# A helical minibinder against a bacterial nucleotidyltransferase domain

The site on this bacterial nucleotidyltransferase domain-containing protein poses a problem of mixed chemistry. Arginines, carboxylates and nonpolar side chains share one surface, and a binder must cover the greasy parts without stranding a charge away from water.

The target sequence is: MVDATVMSAIRAYLDQVREAGIHVSRAVLFGSHARGQGGPDSDIDLVVIAPEFDPRPDRELVRRLWRVRATSDSRIEPIAAGVRQWEREDGSALLELARREGVEVG

The starting binder, a 64-residue minibinder, is: MTDEERAIEFIRRVARESKTLEELERRFDLNVEEAGNIQVAYRTFYRLLKLPGGPEANFLRLKQ

This is the structural model for those sequences.
């Protein structure tokens, strides 16, 4: 069960990512918060899925995701994934964990 | 070597070449592709700076 304040922080972050020009189509929370085991200091592990990240995330776009968290919630640890990348079940260990255990948000 | 270990090695090298935290952040951003996996590198970078003591203290620790 994901804490409502964590969900609110994620939605605010995703709004700011969209304002920064990234067309977020889906987002997936994983890690301790997705398992209902997160505390107030736990990282918020978040896959951000957008077409701009296909075929692989560009350095500038990844940097943008990390810069937005600085003005949002610093617990958020974003991972960029392309739409096709997410659908193809690409072999990244973090993305596979997110696919297996994640909760769709946003 | 794991992607995280490679990222740490890269980050420490950049830190030793930087005089200020601002310079570390700039050099890291400009050269992050040298770490290989850029997403692991950004995740590792900010986790290291978030360790107790604050980013300035963690920068000094990275230079060691």
């Amino acid at each position: 069960m994901v804490d409502a304040t964590v969900m609110s922080a994620i939605r605010a972050y995703l709004d700011q990512v969209r304002e920064a020009g990234i067309h977020v189509s889906r987002a997936v929370l994983f890690g301790s918060h997705a398992r209902g085991q997160g505390g107030p200091d736990s990282d918020i592990d978040l896959v951000v899925i957008a077409p701009e990240f296909d075929p692989r995330p560009d350095r500038e776009l990844v940097r943008r995701l990390w810069r937005v968290r600085a003005t949002s919630d610093s617990r958020i640890e974003p991972i960029a994934a392309g739409v096709r990348q997410w659908e193809r079940e690409d072999g990244s260990a973090l993305l596979e964990l997110a696919r297996r255990e994640g909760v769709e948000v946003g | 070597m794991t992607d995280e270990e490679r990222a740490i090695e890269f980050i420490r090298r950049v830190a030793r070449e930087s005089k200020t935290l601002e310079e570390l952040e700039r050099r890291f951003d400009l050269n992050v592709e040298e770490a290989g996996n850029i997403q692991v590198a950004y995740r590792t970078f900010y986790r290291l700076l978030k360790l107790p003591g604050g980013p300035e203290a963690n920068f000094l620790r990275l230079k060691q």

The binder's third helix lies across the site. Its Gln39, Tyr42 and Tyr46 meet nonpolar groups, while its Arg43, Arg47 and Lys50 face the target's acidic Asp43, Asp45 and Glu77. Every structure and effect described here is computed rather than measured. Each mutant is compared with the baseline, the best design up to that point.

## 1. Q39E

For Q39E, the prediction is that binding is sharply down. Binder Gln39 packs against target Val62, Ile79 and Ala80 and hydrogen-bonds to the Ala80 backbone. With glutamate, the model finds no reliable bound arrangement. The shape is nearly unchanged, so the likely cost is a charge in nonpolar surroundings and the loss of the amide's hydrogen-bond donor.

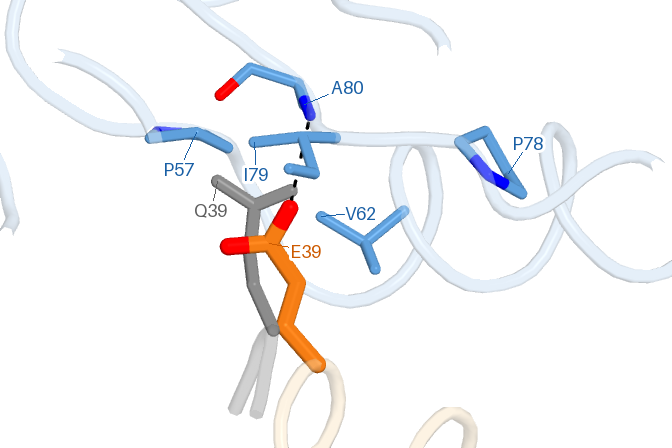
Q39E near target Val62, Ile79 and Ala80, with the old side chain gray, the new one orange and target residues blue. The close-ups each come from a single predicted structure, whose polar contacts are dashed; the text goes by what most predictions agree on, which may be fewer bonds.

## 2. Q39R/K50R

For the Q39R/K50R mutant, the predicted strength of binding shrinks greatly. Binder Lys50 forms salt bridges with target Asp43 and Glu77, but the mutant cannot be placed with confidence. A long, charged arginine may fit poorly in the nonpolar niche of binder Gln39, although the two mutations cannot be separated.

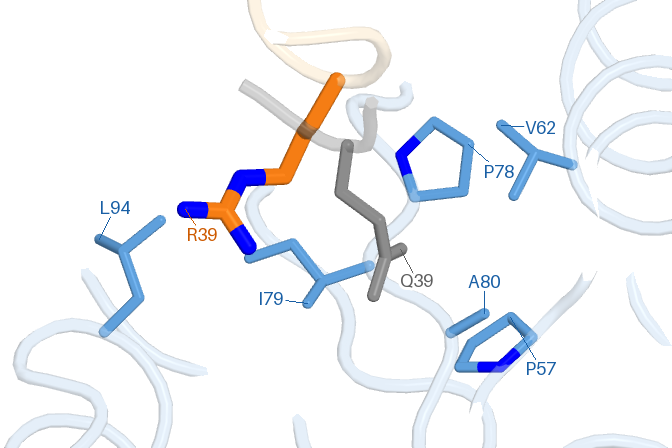
Q39R beside target Val62, Ile79, Ala80 and Leu94.

## 3. Y42E

The Y42E mutant is expected to bind far more weakly than the baseline. The ring of binder Tyr42 rests on target Val62, Arg63 and Trp66, and without it no dependable complex emerges. Glutamate could in principle pair with Arg63, but this patch seems to need broad nonpolar cover.

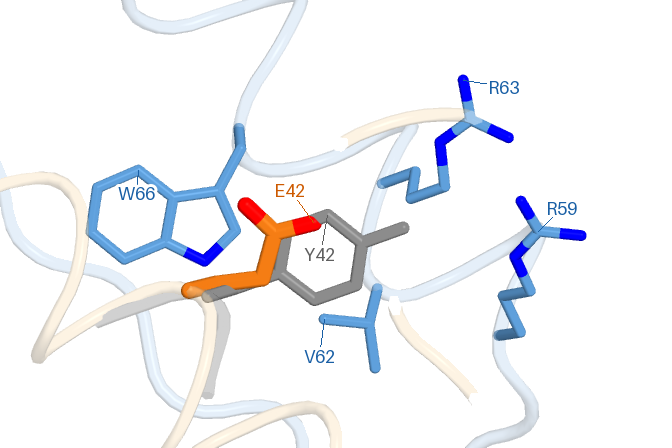
Y42E with target Arg59, Val62, Arg63 and Trp66.

## 4. D29A

The computed affinity of D29A is higher than that of the baseline. Binder Asp29, on the second helix, touches target Arg63 and makes a backbone hydrogen bond with target Arg59. Alanine keeps only the Arg63 contact, so the contacts do not explain the gain. Possibly it helps by favoring the helix or by removing a carboxylate that forms no salt bridge. D29A enters the baseline.

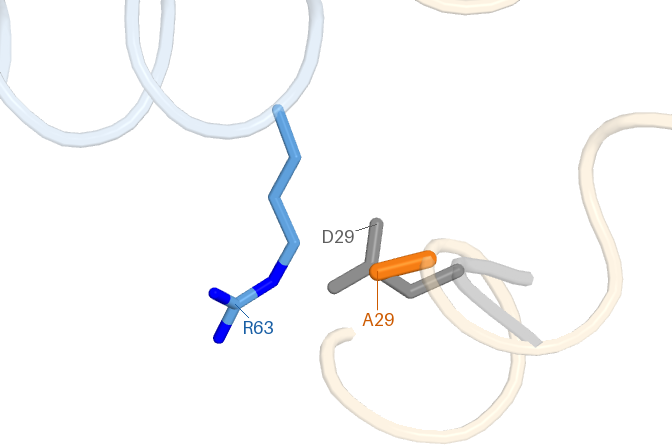
D29A next to target Arg63.

## 5. V32W

The modelled verdict on V32W is greatly reduced binding. Binder Val32 lies against target Arg59, and the tryptophan mutant has no well-defined docking position. The indole may be too large for the space, disturbing either the interface or the binder's own helix packing.

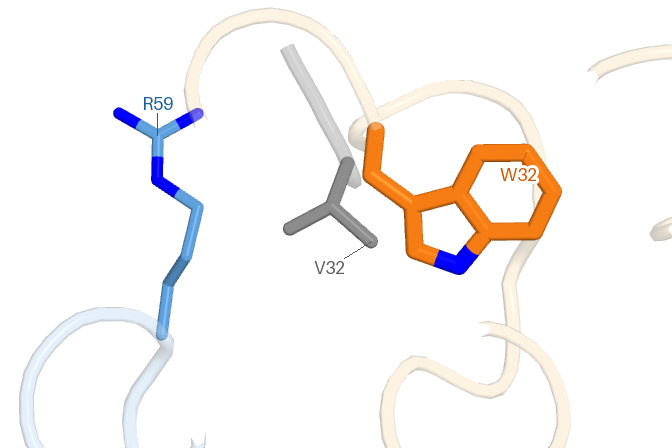
V32W next to target Arg59.

## 6. Q39N

Applied to this binder, Q39N is predicted to be beneficial. Asparagine gives up the contact with target Val62 but still packs on Ile79 and Ala80 and keeps the hydrogen bond to the Ala80 backbone. Given the charged replacements tried earlier, the niche appears to prefer a neutral amide, and the shorter one may make the same bond with less loss of freedom. Q39N joins D29A in the baseline.

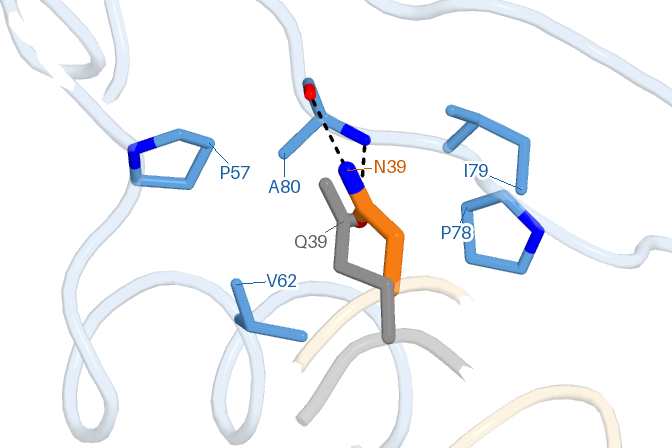
Q39N among target Val62, Ile79 and Ala80.

## 7. R43A

The computed call for R43A is a steep drop in binding. Binder Arg43 forms salt bridges with target Asp45 and Glu77 and packs on Leu94, whereas alanine only grazes target Trp66 and Glu77. Binder Arg47 also loses its bridges to target Asp43 and Asp45 and its packing on Glu77. The binder's Arg43 thus seems to hold a wider charged network in place.

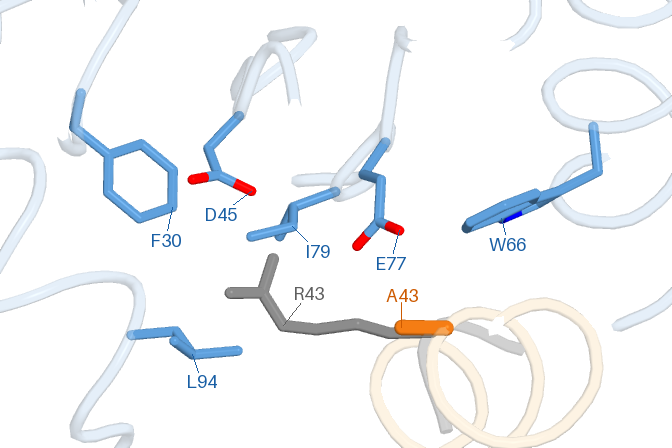
R43A facing target Asp45, Trp66, Glu77 and Leu94.

## 8. Y42W

With Y42W, the predicted strength of binding persists. Tryptophan covers target Val62, Arg63 and Trp66 just as tyrosine does. Binder Glu25 gains a salt bridge to target Arg63 and binder Ile38 reaches target Pro57, with no net benefit. Either aromatic ring appears to serve, and the baseline keeps tyrosine.

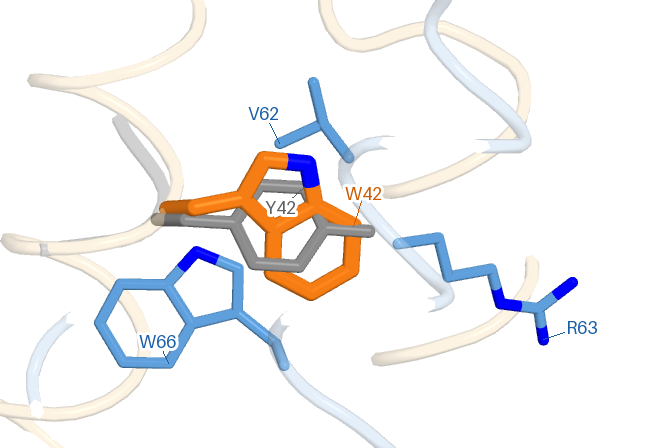
Y42W against target Val62, Arg63 and Trp66.

## 9. I38K/R43D

The I38K/R43D mutant is expected to show much weaker binding than the baseline, and the model cannot settle on a complex. Lysine replaces binder Ile38, which packs on target Arg59 and Val62, while aspartate replaces the arginine paired with target Asp45 and Glu77. Both would bring like charges together, so either could contribute.

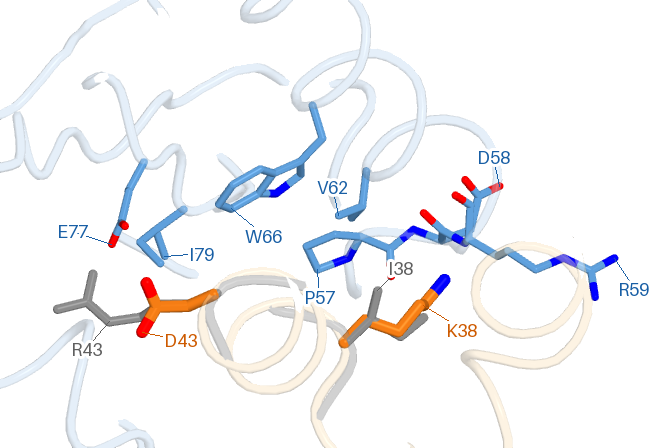
I38K/R43D laid onto the earlier design's pose, with target Arg59, Val62, Trp66 and Glu77.

## 10. I38M/Y46V

The modelled affinity of I38M/Y46V is about the same as the baseline's. Binder Met38 keeps the contacts with target Arg59 and Val62 and adds Asp58. Binder Val46 still packs on target Trp66, as tyrosine does, and also touches Arg69. Nonpolar contact survives at both positions, though a gain at one could mask a loss at the other. Neither is carried forward.

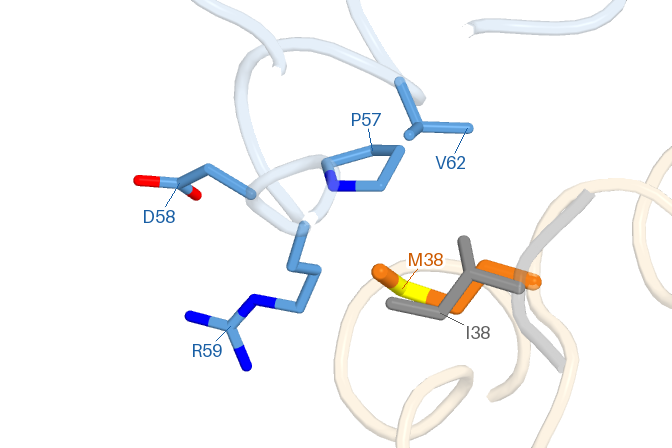
I38M with target Pro57, Asp58, Arg59 and Val62.

## 11. Y46I

The predicted verdict on Y46I is reduced binding. Both side chains touch target Trp66, so the contacts alone do not account for the loss. A flat ring may suit the indole better than a branched chain does, in which case Met38 may have compensated for valine in the previous mutant.

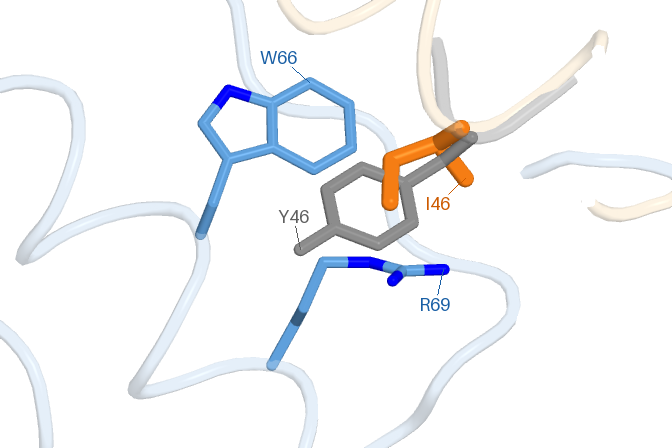
Y46I beside target Trp66 and Arg69.

## 12. R43Y

R43Y is predicted to be detrimental to binding. Binder Tyr43 hydrogen-bonds to target Asp45 and packs against Asp45, Glu77, Ile79 and Leu94, but the salt bridges disappear. Broader packing apparently cannot replace a positive charge between these carboxylates.

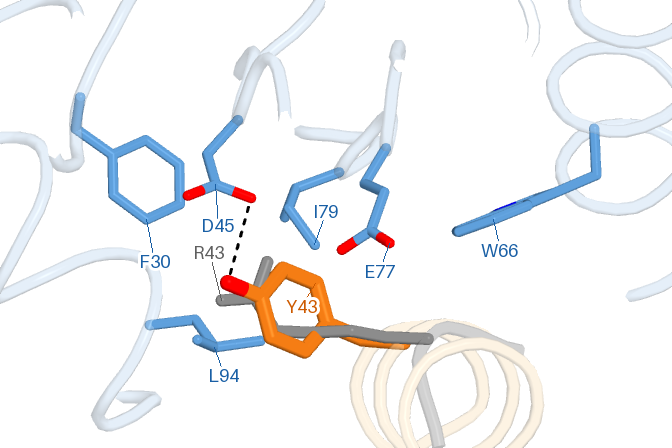
R43Y among target Asp45, Glu77, Ile79 and Leu94.

## 13. L30E/I38L

For L30E/I38L, the computed call is that binding is up. Binder residue 30 keeps its backbone hydrogen bond to target Arg59. Binder Leu38 stays on target Val62 and trades contact with Arg59 for Asp58. Leucine may fit this edge better, or glutamate may complement the nearby arginines, but neither mutation is tested alone. Both enter the baseline.

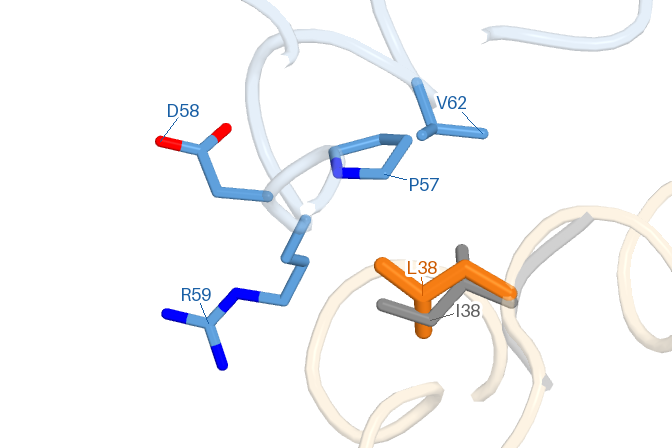
I38L with target Pro57, Asp58, Arg59 and Val62.

## 14. D3E

With D3E, the predicted strength of binding holds steady. Binder residue 3 lies on the first helix and makes no lasting contact with the target in either form, so a conservative exchange presumably has little to alter. The baseline is unchanged.

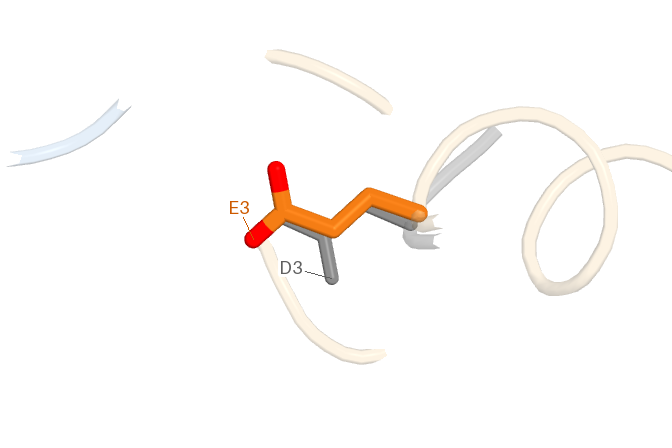
D3E, with no target residue close enough to be drawn.

## 15. R43N

The R43N mutant is expected to bind more weakly than the baseline. Binder Asn43 offers only a hydrogen bond to target Glu77 in place of the salt bridges and Leu94 packing, and binder Arg47 loses its hold on Glu77. A short, neutral amide seems to lack both the reach and the charge needed here.

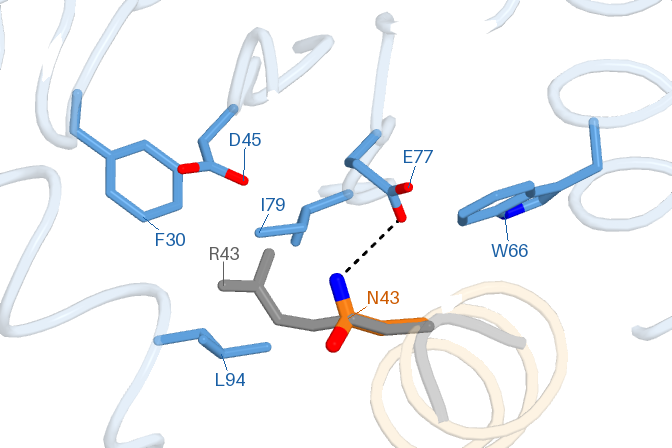
R43N facing target Asp45, Glu77 and Leu94.

## 16. E33Q/R43Y

The computed affinity of E33Q/R43Y is far lower than the baseline's. Binder Gln33 adds a hydrogen bond to its packing on target Arg59, which binder Leu38 now touches too. Binder Tyr43, however, merely rests on target Glu77. The lost salt bridges probably contribute, since R43Y alone is unfavorable, but that test used an earlier baseline and leaves the share of E33Q uncertain.

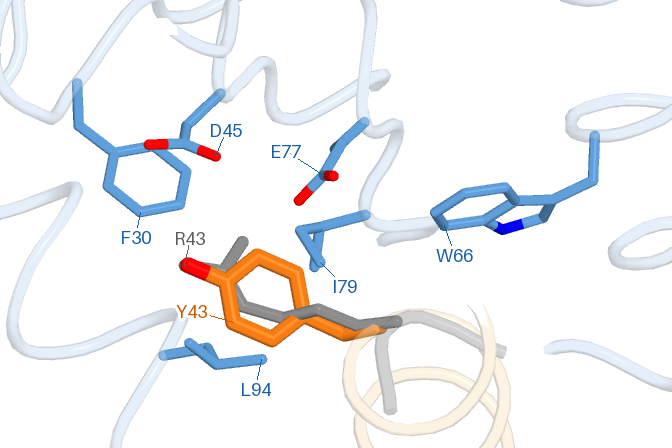
R43Y with target Asp45, Trp66, Glu77 and Leu94.

## 17. L24M

The modelled verdict on L24M is essentially unchanged binding. Binder residue 24, on the second helix, has no persistent target contact before or after. One nonpolar chain seems to stand in for another, and leucine stays.

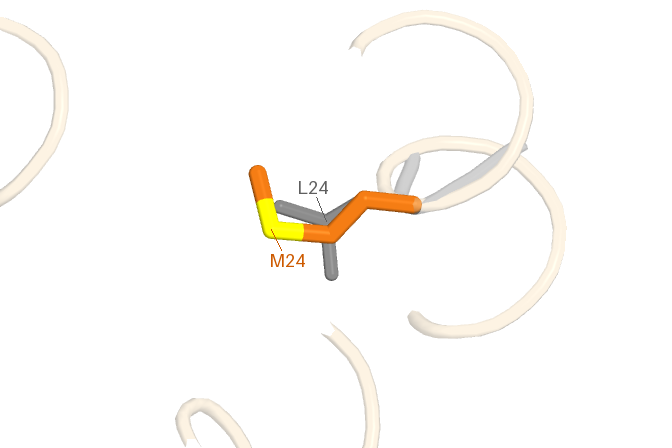
L24M, with no target residue near enough to appear.

## 18. E30S

E30S is predicted to be neutral for binding. Binder residue 30 hydrogen-bonds to target Arg59 through its backbone, whether it is leucine, glutamate or serine. The glutamate's charge therefore seems dispensable, which hints, without proving it, that Leu38 supplied the earlier gain. The baseline retains Glu30.

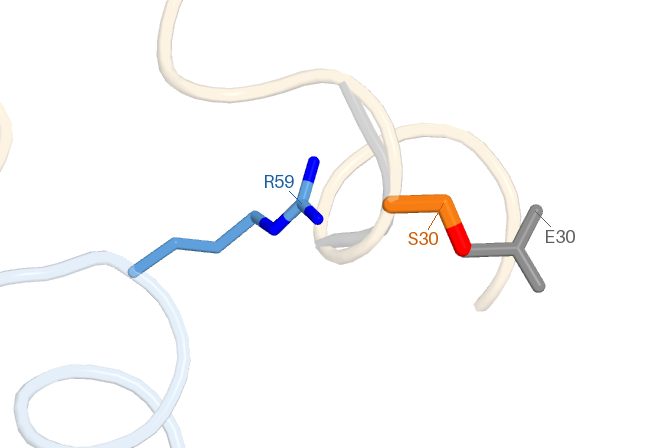
E30S next to target Arg59.

## 19. Y42F/R43K

The prediction for Y42F/R43K is that binding is down. Binder Phe42 keeps the tyrosine's packing partners, and binder Lys43 still bridges target Asp45 and Glu77 while packing on Leu94 and now Trp66. Binder Glu33 and Leu38 gain, respectively, a salt bridge and packing with target Arg59, but binder Arg47 loses its Asp45 bridge and its packing on Glu77. Lysine may organize this network less well than arginine's planar guanidinium, although the missing tyrosine hydroxyl could also matter.

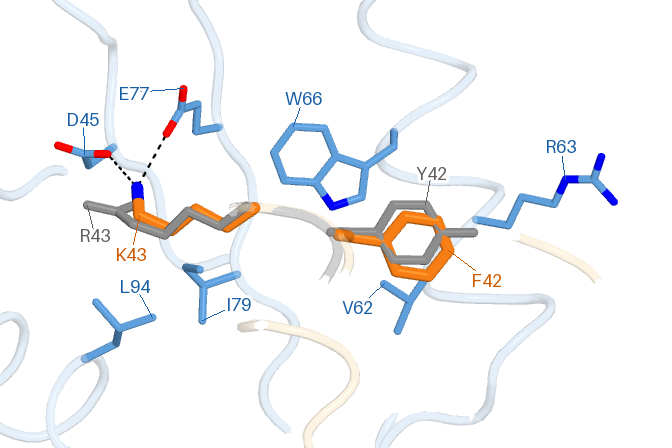
Y42F/R43K with target Asp45, Val62, Arg63, Trp66, Glu77 and Leu94.

## What the site favors

The best design carries D29A/L30E/I38L/Q39N. Its interface is modelled with confidence, and it is predicted to bind far better than the starting binder.

Its sequence is: MTDEERAIEFIRRVARESKTLEELERRFAENVEEAGNLNVAYRTFYRLLKLPGGPEANFLRLKQ

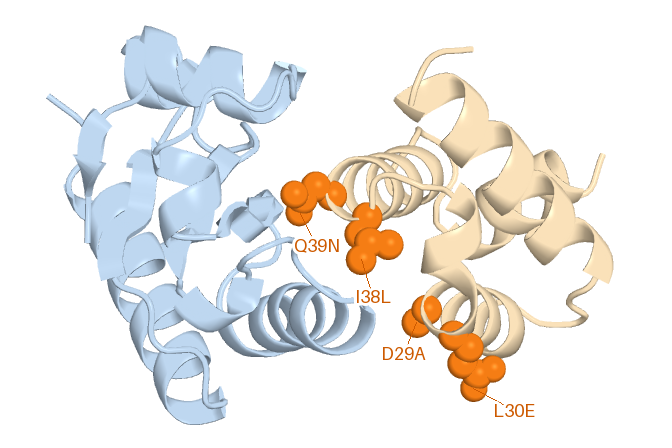
The final complex, with the target pale blue, the binder pale orange and the side chains that differ from the start as orange spheres.

The predictions favor a binder whose third helix matches each patch in kind. Opposite target Asp43, Asp45 and Glu77 they favor positive charge, above all arginine at binder position 43, where every mutant tried fares worse. Binder Arg47 and Lys50 complete this network, though neither is tested alone.

Over target Val62, Arg63 and Trp66, the predictions favor an aromatic ring at binder position 42, with tyrosine at 46 alongside. Binder position 39 does best with a short, neutral amide that can hydrogen-bond to the target's Ala80 backbone, and position 38 with an aliphatic chain such as leucine on target Val62. Near target Arg59 and Arg63, small side chains suit the binder's second helix: alanine at 29 and valine at 32.

The changes to avoid, by these predictions, are a charge at binder position 39, a carboxylate at 42, a bulky ring at 32, and any that break up the salt bridges around binder Arg43.